Interviewer: The binder covers a helical surface of RNA polymerase subunit sigma-70 from Stenotrophomonas pictorum, where nonpolar side chains lie among polar and charged ones.

The target is: MMAGTSEDLQQRFAALLAQHQGIVLKVARAYCHDSEERRDLLQEISIQAWRAFPAFAPERAQFSTWLYRIALNVAISQLRHQRLRLHHHHDVDAARIDDLAAVADSAEDAASLAQLNALIRSLPALDRALLLLHLDDCSHRQISEVLGLSPGNIATRLHRLRQQLRQRLNPSPDR

The starting minibinder, of 67 residues, is: MDLVERLLRIQSRVMREHEFSADDPDYLQLQWGGLAFLRSLEARGELPDDEESIERKFNEFIERYRR

Predicted starting complex, target first:
Amino acid sequence: MMAGTSEDLQQRFAALLAQHQGIVLKVARAYCHDSEERRDLLQEISIQAWRAFPAFAPERAQFSTWLYRIALNVAISQLRHQRLRLHHHHDVDAARIDDLAAVADSAEDAASLAQLNALIRSLPALDRALLLLHLDDCSHRQISEVLGLSPGNIATRLHRLRQQLRQRLNPSPDR
Amino acid sequence: MDLVERLLRIQSRVMREHEFSADDPDYLQLQWGGLAFLRSLEARGELPDDEESIERKFNEFIERYRR
């Protein structure tokens, strides 16, 4: 790879990442409740995405689908290592407090986002990924390309997850 | 480790030391914008070899961005 080509790649990557960075942020919030762990996850996703970018083929996949695959693979791998070492109860509450601080001027919206993030973090790693992709309006075909599940399996899992989410997100207004 | 990865790791350490939030929507833009800045210095032969001097250059980029 020539030096001028490497600088062109990195500028193209930076522009694409800026356009799609919401993907990385959503994944980091869904997989890490702690802000320091989120910083570490953001860094690792960026490094792995940069390493993979020379092989990205826009005729074969959308950049968003490609980035989701990398971000979710890194996040799931990191979650598995943390769960083997430090599976404890208290992690969920710390993430809720951080979410509220980030949107302090929108108290009602902050409470809903904190509840949604806490629900997502209670799900198995694959179901988190499925939900994130669904909420970003990815087609079942795109979700299949990212997760390797059949479209029928995706439809069935999404139906079950959506019912579970409706029950949790529409509780009594007092909590 | 290649130069891009090394610079990204230095930049992330500086951003953590300055308490940039991982939830800041500009976090990744600062990281990659700073990389483009540092790589332009390298292309002109102006990128220092030591980490502390590289950190100072990245801080110059951050100060310009905040304006």
């Amino acid at each position: 790879m020539m030096a001028g080509t490497s600088e062109d790649l990195q500028q193209r990557f930076a522009a694409l990442l800026a356009q799609h960075q919401g993907i990385v942020l959503k994944v980091a919030r869904a997989y890490c409740h702690d802000s320091e762990e989120r910083r570490d996850l953001l860094q690792e996703i960026s490094i792995q995405a940069w390493r993979a970018f020379p092989a990205f083929a826009p005729e074969r996949a959308q950049f968003s689908t490609w980035l989701y695959r990398i971000a979710l693979n890194v996040a799931i791998s990191q979650l598995r290592h943390q769960r083997l070492r430090l599976h404890h109860h208290h992690d969920v509450d710390a993430a809720r407090i951080d979410d509220l601080a980030a949107v302090a001027d929108s108290a009602e919206d902050a409470a809903s986002l904190a509840q949604l993030n806490a629900l997502i973090r209670s799900l198995p790693a694959l179901d988190r990924a499925l939900l994130l992709l669904h909420l970003d309006d990815c087609s079942h075909r795109q979700i299949s390309e990212v997760l390797g599940l059949s479209p029928g399996n995706i439809a069935t899992r999404l139906h079950r997850l959506r019912q579970q989410l409706r029950q949790r997100l529409n509780p009594s207004p007092d909590r | 480790m290649d130069l891009v990865e090394r610079l990204l790791r230095i930049q992330s350490r500086v951003m953590r030391e300055h308490e940039f939030s991982a939830d800041d929507p500009d976090y990744l833009q600062l990281q990659w914008g700073g990389l483009a800045f540092l790589r332009s210095l390298e292309a002109r032969g102006e990128l220092p070899d030591d980490e502390e001097s590289i950190e100072r250059k990245f801080n110059e980029f951050i100060e310009r961005y905040r304006r």

How do they meet?

Designer: The binder's first helix runs along target Q43, I47 and W50, a loop passes target R38 and R39, and the second helix covers target L17 and V24. All structures and outcomes here are computed predictions, untested by experiment.

Interviewer: The start is our working design. What about A to D at position 22 with L to E at position 35?

Designer: Binder A22, in the loop, rests against target R38 and R39, while L35 in the second helix grazes target Q10. Predicted affinity is lower. The variant has no reliable placement, so neither new acid can be singled out.

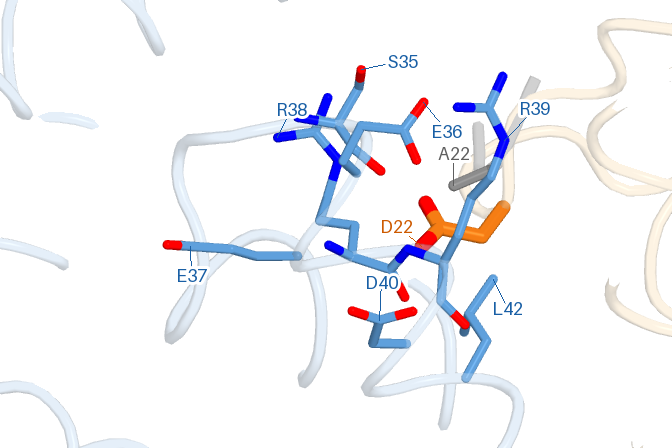
A to D at position 22, overlaid on the earlier pose, with the old side chain gray, the new orange, and target residues including R38 and R39 blue. Each close-up shows one of several predicted models, with close polar atoms joined by dashes; the text follows the consensus of the predictions, so the two can differ.

Interviewer: And D to W at position 23?

Designer: This loop aspartate forms salt bridges with target R29 and R38. Tryptophan gives lower predicted affinity and an uncertain pose, probably because it cannot pair with those positive charges as an acid does.

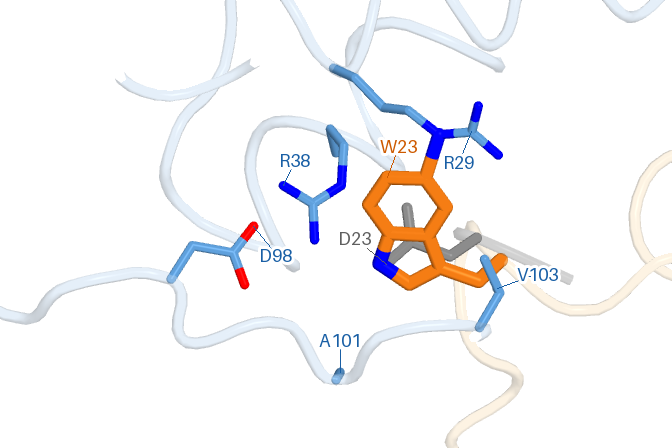
D to W at position 23, with target R29 and R38.

Interviewer: Suppose A to D at position 22 comes with W to S at position 32?

Designer: Binder A22 meets target R38 and R39, and W32, on the second helix, lies against target F13, L17, S46 and W50. Predicted affinity drops, and no clear pose emerges. Serine could hardly cover that patch, though the loop edit may also matter.

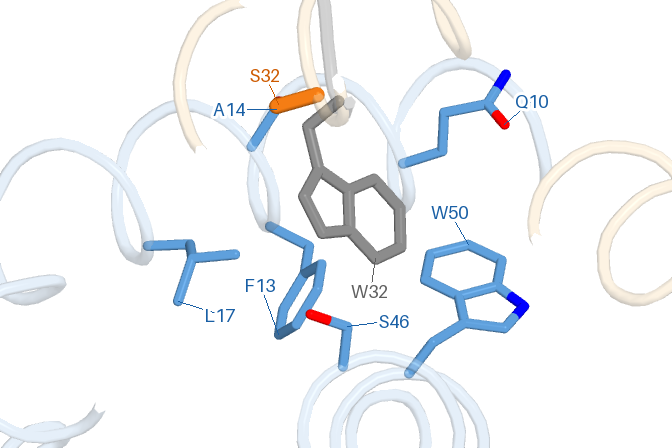
W to S at position 32, overlaid on the earlier pose, with target F13, L17 and W50.

Interviewer: What about R to Q at position 9 and S to I at position 21?

Designer: Binder R9, on the first helix, brushes target Q43 and E44, and loop residue S21 brushes target R39. Predicted affinity is about the same, so neither edit is kept. The backbone hydrogen bond to target R39 passes from binder F20 to I21. A salt bridge to target R29 appears and one to E36 disappears, so gains and losses may cancel.

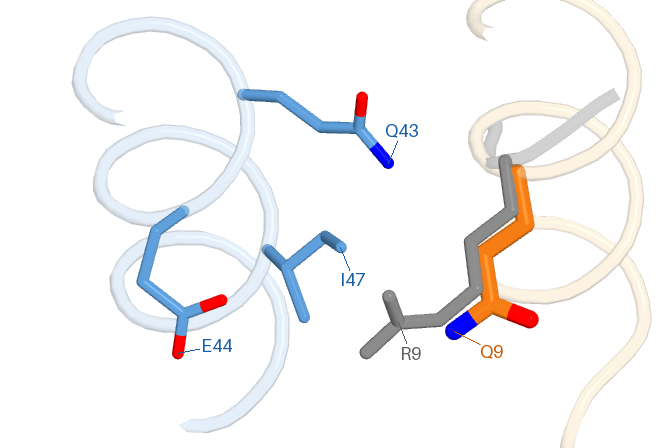
R to Q at position 9, with target Q43, E44 and I47.

Interviewer: How does V to F at position 4 fare?

Designer: The valine, early in the first helix, sits against target W50. Predicted affinity is lower with phenylalanine. The binder's placement becomes doubtful, perhaps because the ring is too bulky there.

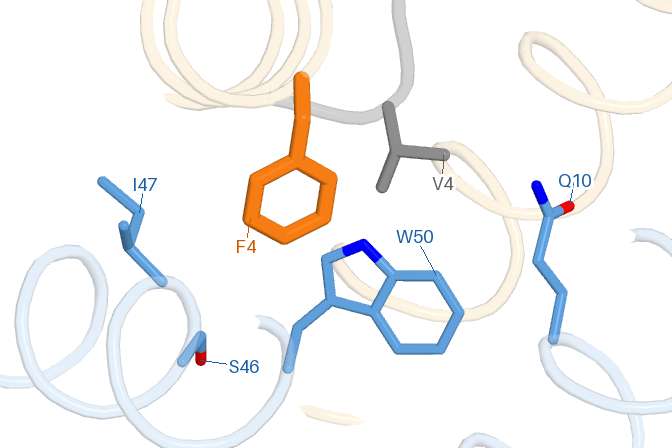
V to F at position 4, with target I47 and W50.

Interviewer: And R to K at position 16 with W to I at position 32?

Designer: Binder R16, on the first helix, pairs with target E36 and touches target R39, while W32 spans the patch around target L17. The variant has lower predicted affinity and no dependable pose. Keeping the charge at one site and nonpolar character at the other seems insufficient.

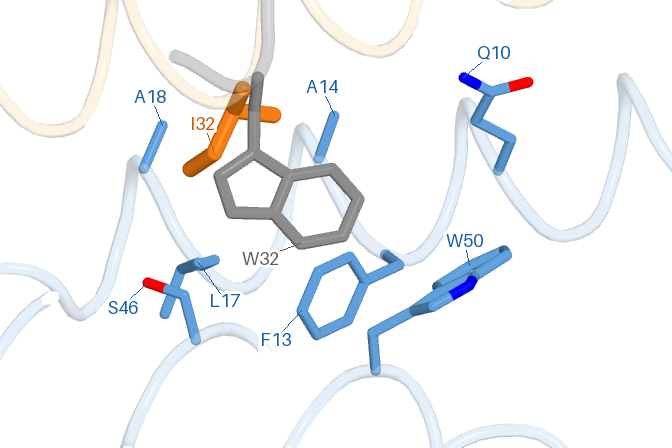
W to I at position 32, with target F13, L17 and W50.

Interviewer: What if V to F at position 4 joins F to V at position 20?

Designer: Binder V4 touches target W50, and the backbone of loop residue F20 hydrogen bonds to target R39. Predicted affinity falls, with the pose unresolved. The position 4 edit is unfavorable alone, so it could account for this.

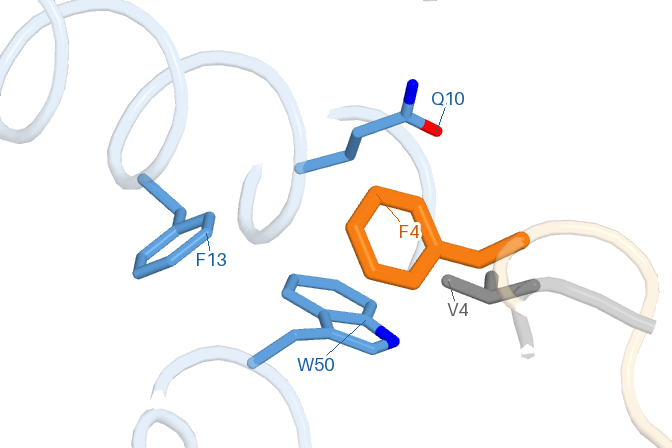
V to F at position 4, with target Q10, F13 and W50.

Interviewer: Consider E to D at position 5 and L to N at position 35.

Designer: Binder E5, on the first helix, lies on target I47 and forms a salt bridge with R51, while binder L35 skims target Q10. Predicted affinity is lower, and the contacts are uncertain. Aspartate has less reach, and both replacements favor helices less, so either could contribute.

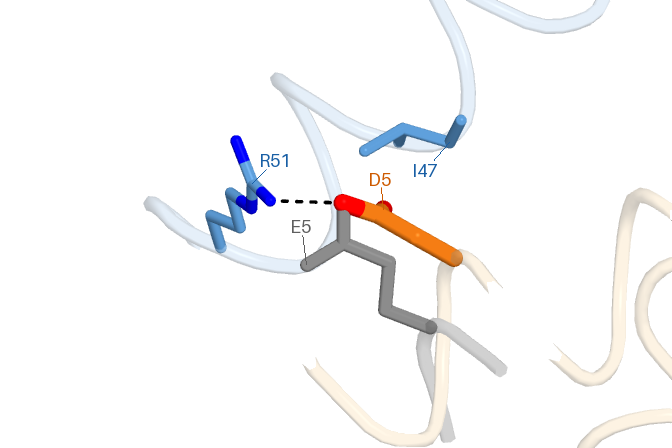
E to D at position 5, with target I47 and R51.

Interviewer: What does R to E at position 39 do?

Designer: The binder's own R39, on the second helix, leans on target Q10. Reversing its charge lowers predicted affinity and leaves no trustworthy pose. Repulsion from nearby target E7 is one possibility.

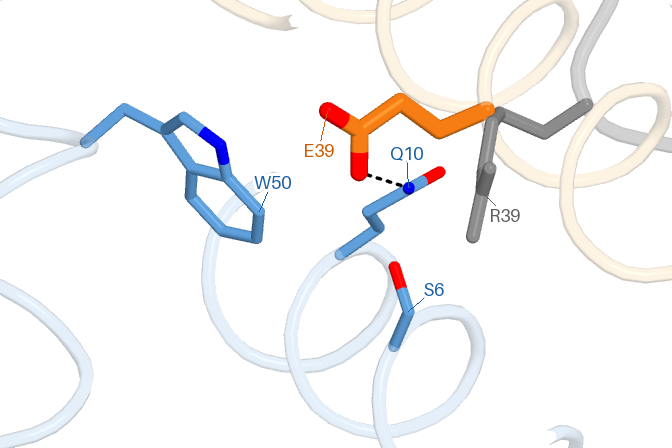
R to E at binder position 39, with target S6, Q10 and W50.

Interviewer: And R to F at position 16?

Designer: That arginine makes the salt bridge to target E36. Predicted affinity comes out lower, without a settled pose. Losing the charge may hurt, although the earlier lysine variant, with its second edit, cannot tell us whether charge is enough.

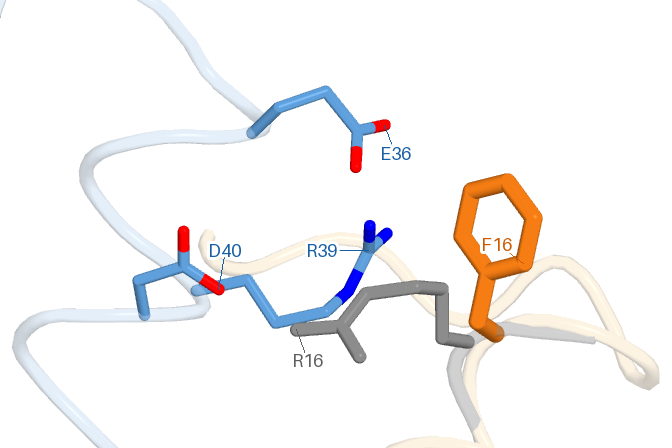
R to F at position 16, with target E36, R39 and D40.

Interviewer: How about Q to L at position 29 with R to S at position 39?

Designer: These second-helix residues touch target A18 and Q10, respectively. Together the edits give lower predicted affinity and an unreliable placement. Serine may be too short to replace arginine, but its effect is not isolated.

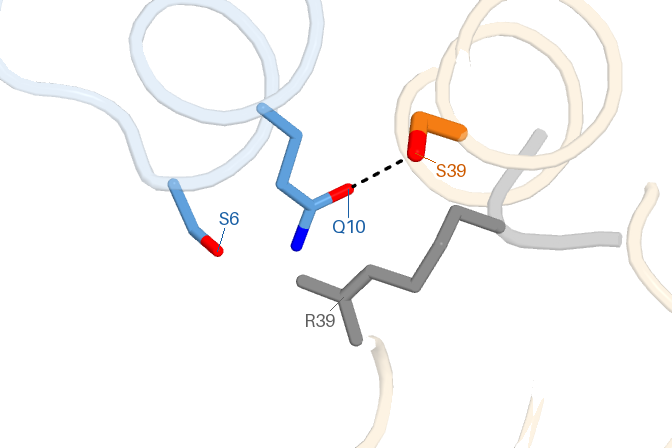
R to S at binder position 39, with target S6 and Q10.

Interviewer: And L to V at position 28 with R to Q at position 39?

Designer: Binder L28, on the second helix, nestles against target Q21 and V24, and binder R39 meets target Q10. Predicted affinity is again lower, with no clear pose. Both side chains get shorter, so either might lose its packing.

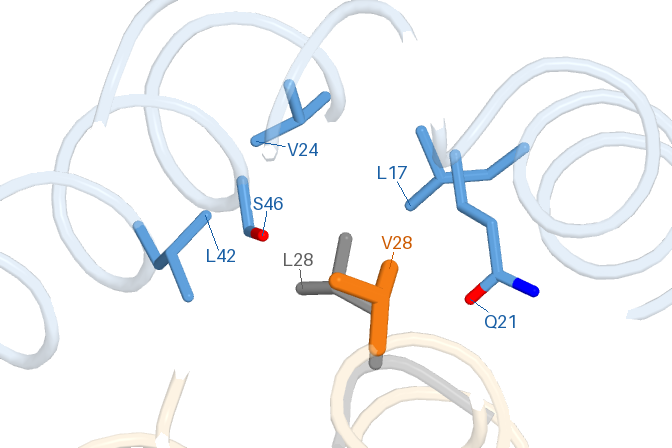
L to V at position 28, with target Q21, V24 and L42.

Interviewer: What comes of R to F at position 16 plus L to Y at position 28?

Designer: The arginine pairs with target E36, and the leucine contacts target Q21 and V24. Predicted affinity goes down, and the pose is in doubt. Since the position 16 edit does that alone, this says little about tyrosine.

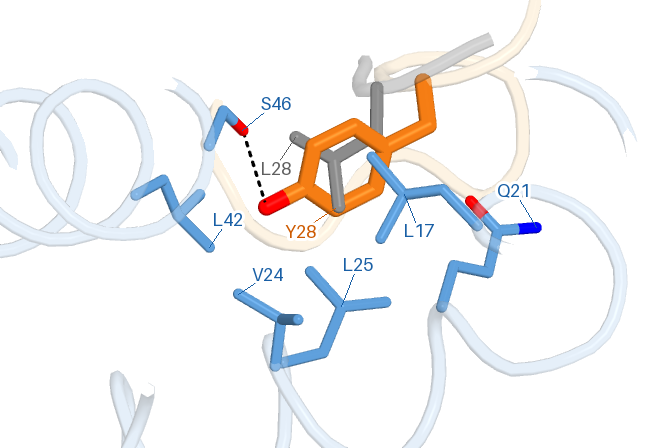
L to Y at position 28, with target Q21, V24 and L25.

Interviewer: What about L to F at position 28 alone?

Designer: It replaces the same leucine beside target Q21 and V24. Predicted affinity is essentially unchanged, and the working design remains the start. The ring also reaches target L25 and L42, but losses elsewhere, including binder P25's backbone hydrogen bond to target Q21, may offset that.

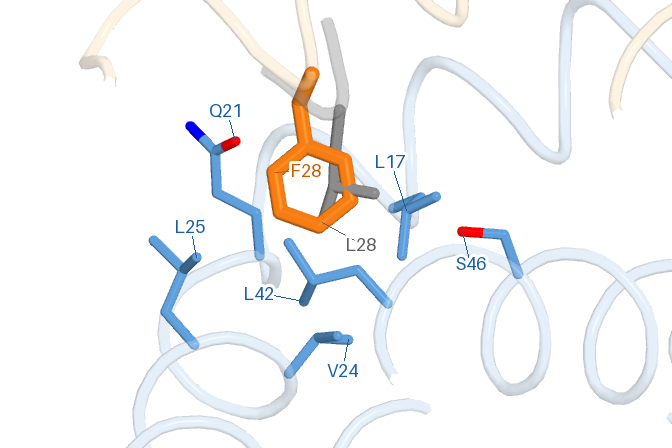
L to F at position 28, with target Q21, V24, L25 and L42.

Interviewer: And S to T at position 12?

Designer: This first-helix serine hydrogen bonds to target Q43. Predicted affinity is much higher, and the variant becomes the working design. Threonine keeps the bond and adds packing against target R39. Binder L28 now reaches target L42, and binder W32 gains target A18 and Q21 while leaving F13. Binder D23's salt bridge to target R29 is among the other losses. The extra methyl group probably helps seat the interface while preserving the useful hydroxyl.

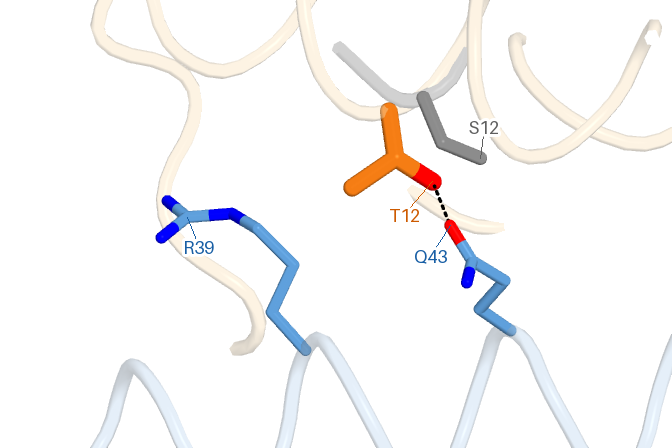
S to T at position 12, with target R39 and Q43.

Interviewer: From there, what about L to F at position 8 and S to D at position 21?

Designer: Binder L8, on the first helix, lies against target S46 and I47, and S21 only grazes target S35 and R39. Predicted affinity is higher, so both edits join the working design. F8 keeps leucine's contacts and extends to target W50. D21 makes little contact, but binder D23 regains target R29, while binder Q31 loses its hydrogen bond to target S46. Aromatic packing or added negative charge near the target's arginines could explain the gain, and no variant separates them.

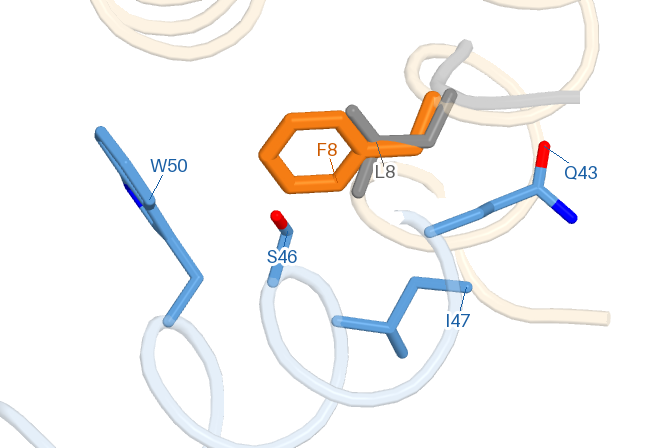
L to F at position 8, with target S46, I47 and W50.

Interviewer: And W to T at position 32 with A to G at position 36?

Designer: Binder W32 now touches target L17, A18, Q21, V24 and W50 and hydrogen bonds to S46. Binder A36, a turn along, meets target Q10 and Q11. Predicted affinity is far lower, so both edits are dropped. T32 reaches only target A14 and L17, G36 scarcely meets target Q10, and binder F8 and L35 lose target W50. Removing the large ring probably costs packing, and glycine may also loosen the helix.

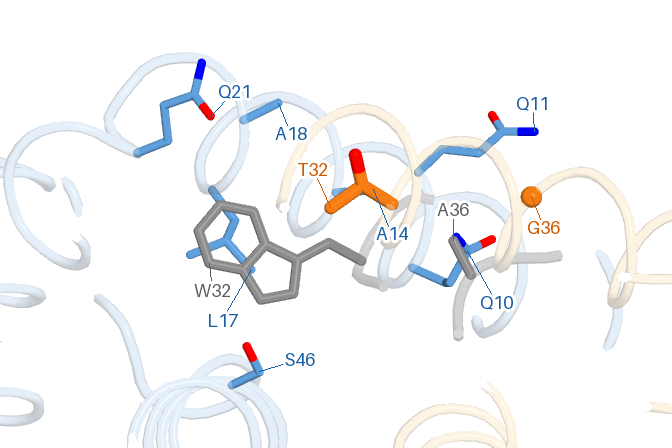
W to T at position 32 and A to G at position 36, with target Q10, Q11, A14 and L17.

Interviewer: Which design is best overall?

Designer: The one carrying F8, T12 and D21, with a confidently modelled interface and far higher predicted affinity than the start.

Its sequence is: MDLVERLFRIQTRVMREHEFDADDPDYLQLQWGGLAFLRSLEARGELPDDEESIERKFNEFIERYRR

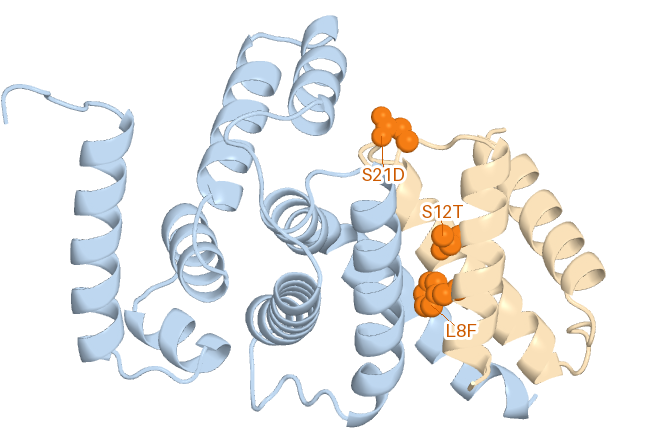
The whole final complex, with the target pale blue, the binder pale orange, and side chains that differ from the start as orange spheres.

Interviewer: So what does this target want from a binder?

Designer: On the first helix, the predictions favor threonine at position 12 against target Q43, a compact valine at 4 beside target W50, and arginine at 16 facing target E36. They also favor phenylalanine at 8 together with aspartate at 21. In the loop, they prefer an acid at 23 for target R29 and R38. On the second helix, leucine or phenylalanine suits position 28, and tryptophan at 32 makes broad contact, though it is only ever replaced alongside another edit. They argue against phenylalanine at binder positions 4 or 16, tryptophan at 23, glutamate at 39 and, less certainly, a smaller side chain at 32.